# A nanobody against a lipocalin-family domain

The starting design is a 113-residue nanobody that sits across several strands and loops of its target, a lipocalin/cytosolic fatty-acid binding domain-containing protein from Gamasina. The structures and binding effects described here may be plausible, but all are computed and none is measured.

Target sequence: MRAHCIGAVCIFLHLFSDTLGKKIIPMENFDPEKIQGTWFVIRRNTKLFDSIKCIKYNLKHDPNIDDIYSMTSYWINSAGEYVETQFNIVDDRALKSRFFFESTQEKIAVNVLGTDYTNWMVGFGVNGPKETYYVSTRTKSLPPDSQDAINEILKKNEVEQDWADVEQVACPDTH

Starting nanobody: EVQLVESGGGVVQPGGSLRLSCVASRITGSVDVMAWYRQTPGNQRDWLATIYGSEDERYADSVKGRFTVSRDNAKNTVYLQMNSLRPEDTALYYCRDLFSNYWGQGTLVTVSS

Folding the sequences together gives this model.
Amino acid sequence: MRAHCIGAVCIFLHLFSDTLGKKIIPMENFDPEKIQGTWFVIRRNTKLFDSIKCIKYNLKHDPNIDDIYSMTSYWINSAGEYVETQFNIVDDRALKSRFFFESTQEKIAVNVLGTDYTNWMVGFGVNGPKETYYVSTRTKSLPPDSQDAINEILKKNEVEQDWADVEQVACPDTH
Amino acid sequence: EVQLVESGGGVVQPGGSLRLSCVASRITGSVDVMAWYRQTPGNQRDWLATIYGSEDERYADSVKGRFTVSRDNAKNTVYLQMNSLRPEDTALYYCRDLFSNYWGQGTLVTVSS
Repeated sequence: MRAHCIGAVCIFLHLFSDTLGKKIIPMENFDPEKIQGTWFVIRRNTKLFDSIKCIKYNLKHDPNIDDIYSMTSYWINSAGEYVETQFNIVDDRALKSRFFFESTQEKIAVNVLGTDYTNWMVGFGVNGPKETYYVSTRTKSLPPDSQDAINEILKKNEVEQDWADVEQVACPDTH
Repeated sequence: EVQLVESGGGVVQPGGSLRLSCVASRITGSVDVMAWYRQTPGNQRDWLATIYGSEDERYADSVKGRFTVSRDNAKNTVYLQMNSLRPEDTALYYCRDLFSNYWGQGTLVTVSS
């Protein structure tokens, strides 16, 4: 009993760590000033938001404010309504490619796994036990010559190929 | 809502040591991602060290090897052990909770030349 209980507990903790402890490799030498401006979410690895369309965000940084970016996010919800939300994200100076969503109730972190700054960006987000990854682009479509670089980052970070496109057709231009 | 209180600052000679404490209250659960910064007059706060819930630690190059960050989750406290102090370490030292973006009020460290 004790050996199996110890083994079962260790296996359970190991399985829990393996299933929840995704090994990610955040981008090194990342320059957060270069990701300012508008990004469109083109793909993400979750079925949780299948009905959400036209996901877009804008990042702004005032260099006089202690490592804080203002993020404005836009999407069309499952009821077909346009939603806009603004919040702050806190730059992790220990690893500049990591950000924390300012909140007293949620513990949401995002890591930039790779970007060329001018066309595409791959992010990985966690909110407690929930995980997501997403591909953002500067335009509403994925540049064809970026696919190999993005695939290498996803493979390097052991991200599953189970992902969905985000609809960007007929989206409002008001944001 | 989150309250952070730094303590342990004081006056030391070059080459001396100090241990700073940051006690967190009004938090959900234990402290998670906490960082130490310092500030001199007229300048922005400089990042020094970060400690994660996993007890992983990261340091700025200027303090690596001299400063050590640690935590005691039972007390909701984060520490900064400062060794081999230099006059340029003179500053007001702050802790910061990175998820809530709350700061403490600071504790003054003076290293006499």

Numbering runs sequentially along each chain, without an antibody scheme. The binder's Val33, Leu98 and Phe99 gather around target Phe100. Binder Asp32, Arg45 and Arg96 form salt bridges with target Lys107, Asp66 and Asp67, respectively. Each mutant is compared with the parent sequence, meaning the best design so far.

## CDR3 and its neighbours over the target's strands

L98K+S100F+N101V comes out far behind in the prediction. In CDR3, it puts a charge where leucine meets target Phe100, enlarges a lightly engaged serine, and removes the amide that hydrogen-bonds to target Glu102. No reliable pose emerges to show which change matters.

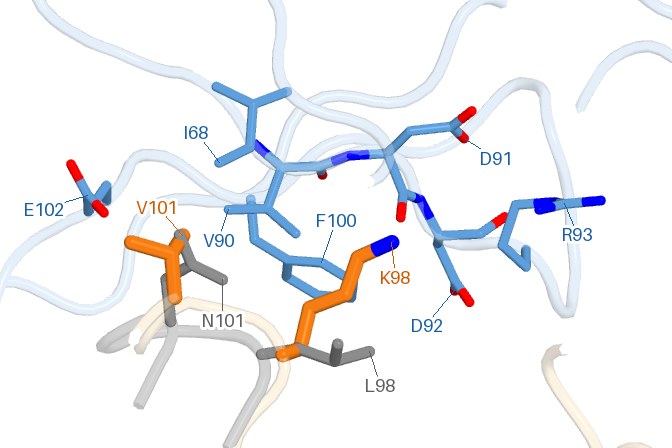
L98K and N101V overlaid on the parent pose near target Val90, Phe100 and Glu102, with old side chains gray, new ones orange and target residues blue. The close-ups each come from a single predicted structure, whose polar contacts are dashed; the description keeps to bonds found in a majority of the models.

R58Y+S100F+N101V is predicted to diminish binding greatly. It repeats two of those mutations and replaces the CDR2 arginine resting against target Ala94. The binder's placement is uncertain, so its new contacts are unknown.

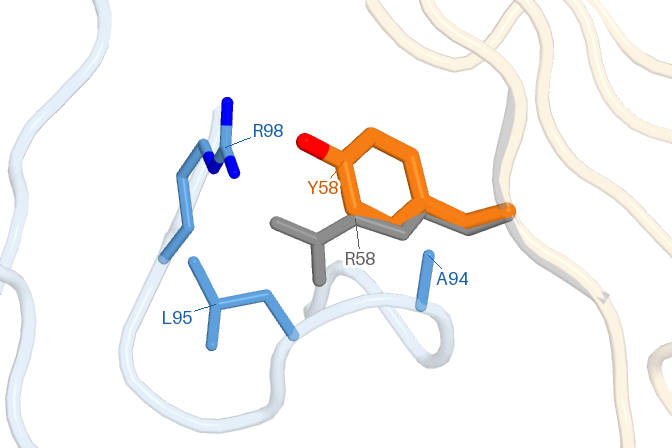
R58Y overlaid on the parent pose beside target Ala94, Leu95 and Arg98.

For Y52W+L98S+F99Y, predicted binding drops steeply. Tryptophan lacks the hydroxyl that binder Tyr52 offers target Asp92, and serine has little surface for covering target Phe100. Either could hurt, though no dependable structure confirms it.

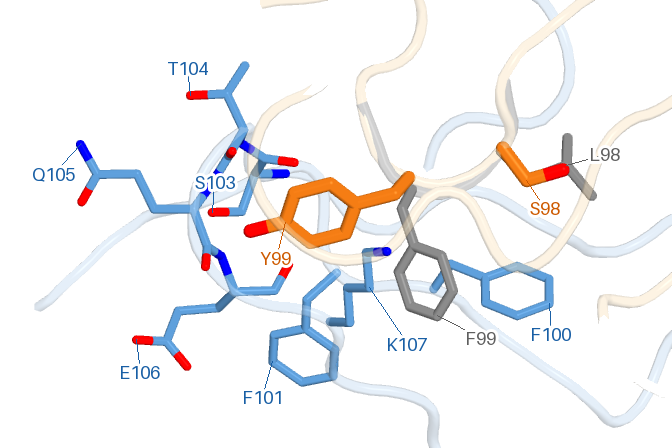
F99Y and L98S overlaid on the parent pose near target Phe100, Ser103 and Lys107.

S30Q+R96W+L98I falls well behind in the prediction, without a settled pose. Binder Ser30 only grazes target Lys107, and L98I preserves hydrophobicity. Suspicion therefore falls on R96W, which removes the charge paired with target Asp67, but its effect is not isolated.

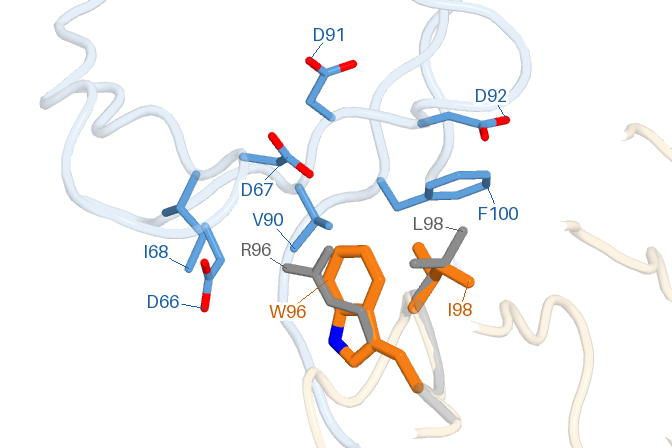
L98I and R96W overlaid on the parent pose near target Asp66, Asp67 and Phe100.

A large loss of binding is predicted for D32L+L98D+S100V. Leucine cannot keep the salt bridge to target Lys107, and the new aspartate would put negative charge against target Phe100, near acidic residues. Both are plausible costs, although the complex cannot be modelled reliably.

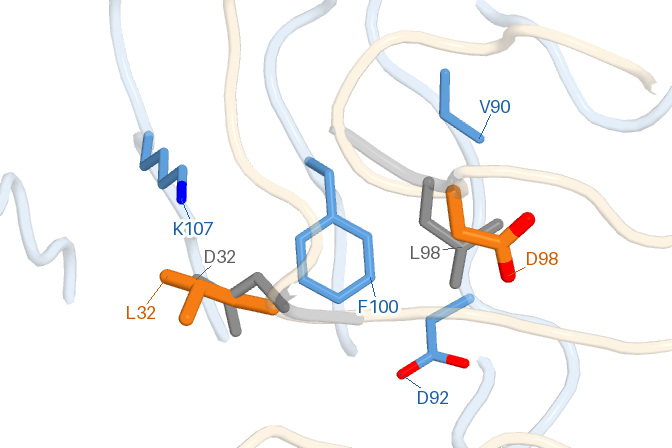
D32L and L98D overlaid on the parent pose near target Asp92, Phe100 and Lys107.

F99Y+N101V comes out ahead in the prediction and becomes the parent sequence. Binder Tyr99 keeps the old ring's contacts with target Phe100, Lys107 and Ile108, though the backbone hydrogen bond to target Ser103 disappears. Binder Val101 touches target Glu102 without asparagine's hydrogen bond and meets Ile68 instead of Val90, which binder Arg96 now contacts. Better nonpolar packing may outweigh the lost bonds, but neither mutation can claim the credit alone.

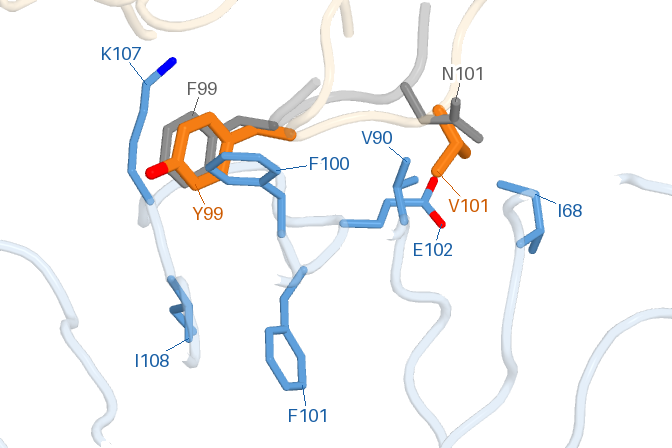
F99Y and N101V with target Ile68, Phe100, Glu102, Lys107 and Ile108.

## Around target Phe100 and the flanking loops

V33Y+Y99I sharply diminishes predicted binding and leaves the pose unresolved. Both original side chains touch target Phe100. Tyrosine may crowd the valine's space, while isoleucine may fail to reproduce a ring's broad contact.

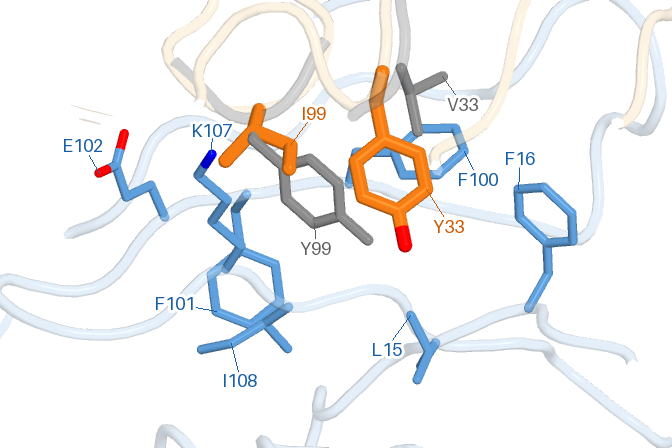
V33Y and Y99I with target Phe16, Phe100, Lys107 and Ile108.

R58Y+L98K+S100F is predicted to boost binding, and all three mutations join the parent sequence. Binder Tyr58 keeps arginine's contact with target Ala94. Binder Lys98 lies against target Phe100, as leucine does, but also touches Val90, forms a salt bridge with Asp67 and hydrogen-bonds to the backbone of Asp91 and Asp92. Lysine seems suited here because its hydrocarbon stem crosses a nonpolar surface to deliver a charge to acidic loops. Binder Phe100 reaches target Thr104, Gln105 and Lys107, whereas serine merely brushes Glu102.

The pose shifts, adding framework contacts with target Asn64 and Asp67. Binder Trp47 leaves target Ala94, and binder Arg96 gives up target Asp67 and Val90, now pairing with Glu102. All three mutations appear in earlier mutants with much poorer predictions, so their value seems to depend on the surrounding sequence.

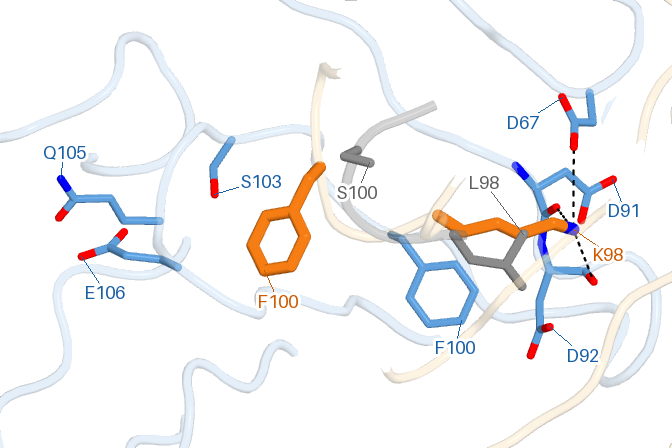
L98K and S100F with target Asp67, Asp91, Asp92, Phe100 and Gln105.

The prediction puts D32S+Y99F far behind this new parent, with no trustworthy pose. Serine forfeits the salt bridge to target Lys107, and the ring beside target Phe100 loses its hydroxyl. The starting design accommodates Phe99, which makes the lost charge a reasonable but unproven suspect.

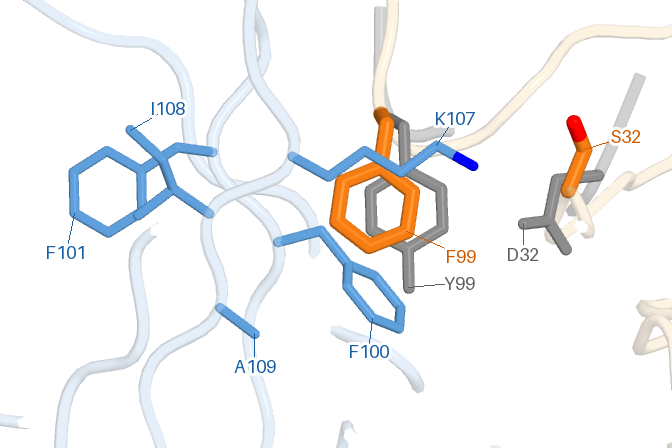
D32S and Y99F with target Phe100, Lys107 and Ile108.

T50Y+K98Y+F100H is expected to diminish binding severely. Binder Thr50 scarcely reaches target Asp92, but binder Lys98 makes a salt bridge and backbone bonds that tyrosine is unlikely to replace. Histidine also offers target Thr104 and Gln105 a smaller, more polar ring. The mutant's actual arrangement remains unclear.

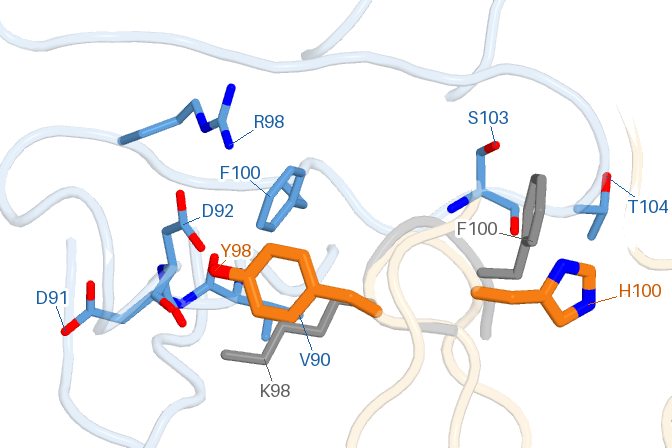
K98Y and F100H overlaid on the parent pose near target Asp91, Asp92, Phe100 and Thr104.

## CDR2 and the flanks of CDR3

Y52R+Y99W+Y102T lands far behind in the prediction. Binder Arg52 turns a hydrogen bond with target Asp92 into a salt bridge, but approaches the like charge of target Arg98. Binder Trp99 adds contact with target Ala109, yet it and binder Val101 lose their backbone bonds to target Ser103. Binder Thr102 loses tyrosine's hold on target Thr104. The new contacts apparently cannot offset repulsion and a loosened CDR3.

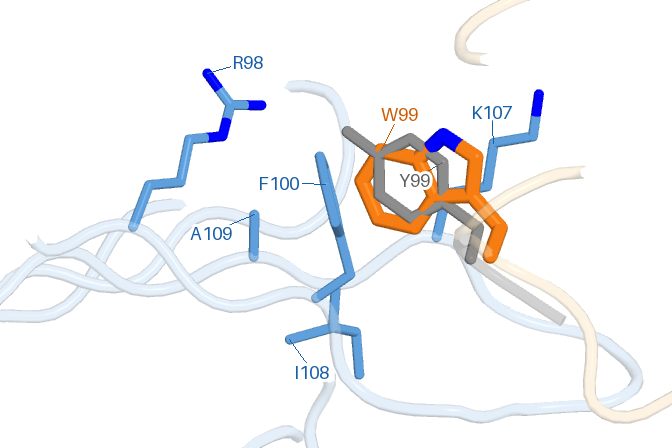
Y99W with target Phe100, Lys107, Ile108 and Ala109.

With Y58W+R96Y+F100T, predicted binding is much diminished. The mutations enlarge the ring beside target Ala94, remove the charge facing Glu102 and take away the ring along Thr104 and Gln105. Without a credible pose, these costs cannot be separated.

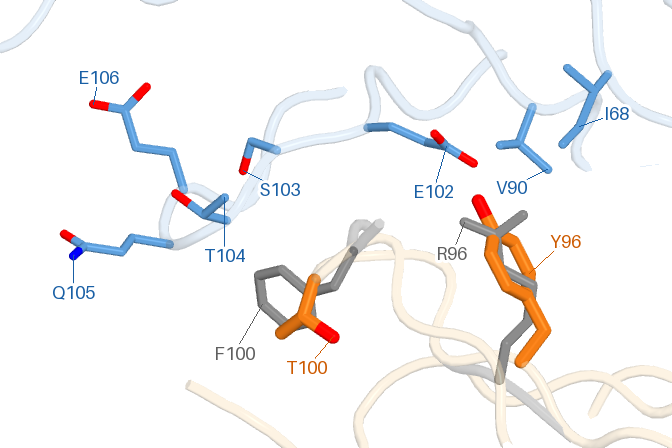
R96Y and F100T overlaid on the parent pose near target Glu102, Thr104 and Gln105.

R96Q+Y99W trails by a wide margin in the prediction and cannot be placed securely. Glutamine cannot sustain the salt bridge to target Glu102, and tryptophan may again disturb backbone pairing with target Ser103.

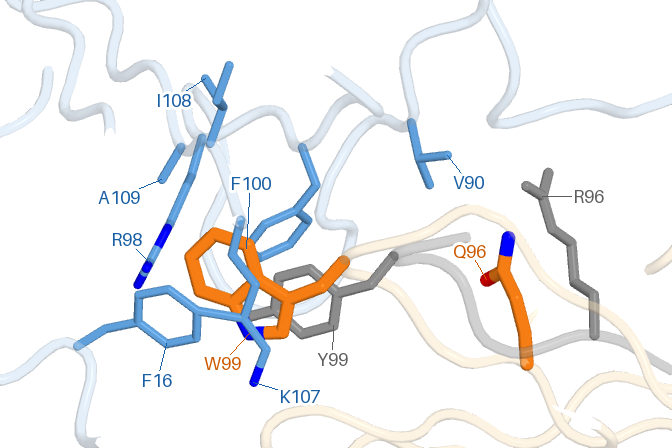
R96Q and Y99W with target Val90, Phe100, Lys107 and Ile108.

Y58V+F100T+Y102Q also comes out far behind in the prediction. Valine still meets target Ala94, but neither replacement in CDR3 keeps the old rings' contact with target Thr104. The pose shifts: binder Arg26 pairs with target Glu102 while nearing positively charged Lys107, and binder Asp32 loses its salt bridge. The rings may therefore help hold the parent's orientation.

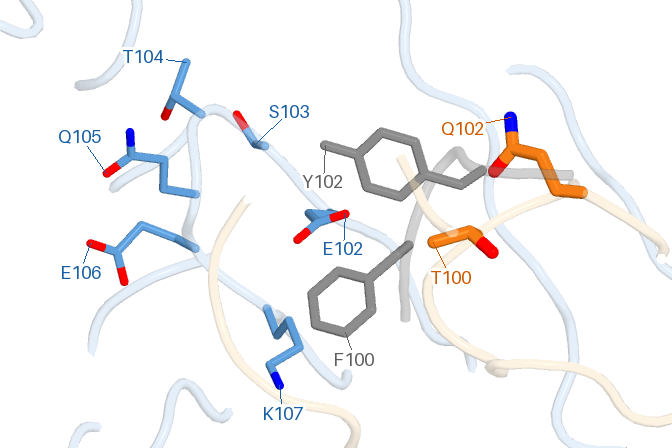
F100T and Y102Q with target Glu102, Thr104, Gln105 and Lys107.

Y58W+F100S+V101I greatly diminishes computed binding and yields no convincing pose. Serine removes the ring lying along target Thr104 and Gln105, while bulk grows beside target Ala94 and Ser103. Earlier parents tolerate Ser100, so that change alone may not explain so large a drop.

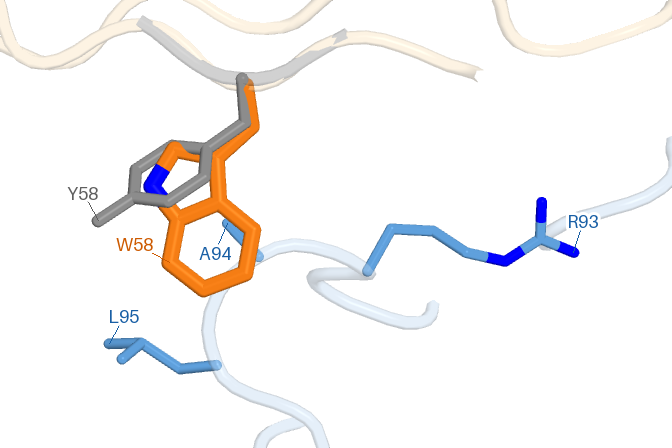
Y58W overlaid on the parent pose beside target Arg93, Ala94 and Leu95.

Y58H+R96K+Y102F comes out about level in the prediction, and the parent sequence stays. Histidine retains contact with target Ala94, and lysine preserves the salt bridge to Glu102. Phenylalanine rests against target Thr104 without tyrosine's hydrogen bond, suggesting that the ring matters more than its hydroxyl.

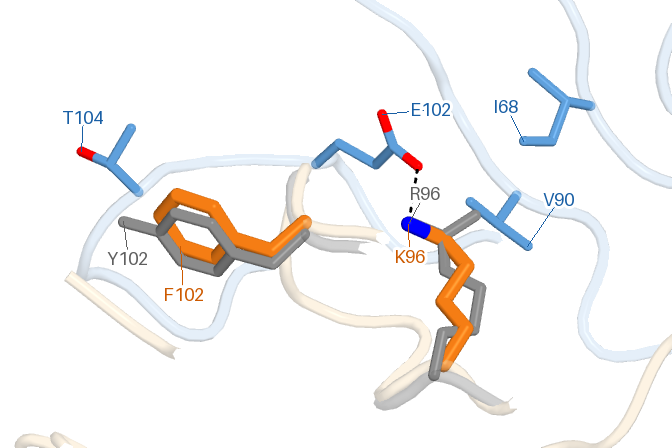
R96K and Y102F with target Ile68, Val90, Glu102 and Thr104.

## The whole interface

The best design carries R58Y+L98K+F99Y+S100F+N101V and comes out far ahead of the start in the prediction.

Final nanobody: EVQLVESGGGVVQPGGSLRLSCVASRITGSVDVMAWYRQTPGNQRDWLATIYGSEDEYYADSVKGRFTVSRDNAKNTVYLQMNSLRPEDTALYYCRDKYFVYWGQGTLVTVSS

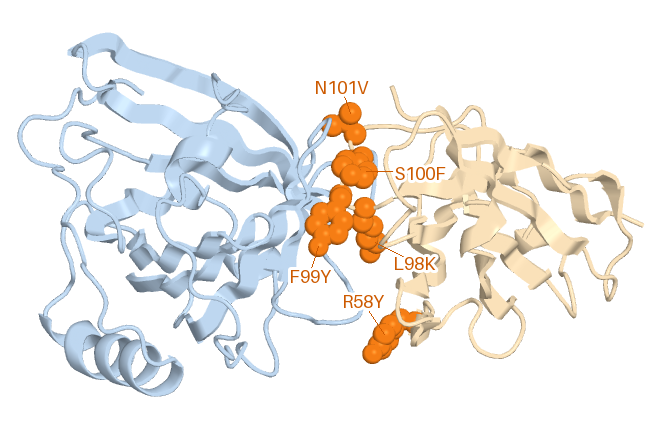
The final complex, with the target pale blue, the binder pale orange and side chains that differ from the start as orange spheres.

The predictions favor a CDR3 that combines packing with well-placed positive charge. On the binder, that means Lys98 reaching the acidic loops, Tyr99 against target Phe100, and Phe100 along target Thr104 and Gln105. Binder Val101 joins Tyr99 in backbone pairing with target Ser103. Binder position 96 appears to accept arginine or lysine, and 102 tyrosine or phenylalanine.

Outside CDR3, the predictions favor keeping binder Asp32 opposite target Lys107, a compact Val33, and Tyr52 beside target Asp92, with tyrosine or histidine at binder position 58. They disfavor combinations that remove these salt bridges, strip CDR3 of its rings or introduce tryptophan at binder positions 52, 58, 96 or 99. Every mutant changes several residues, so these preferences are best applied together.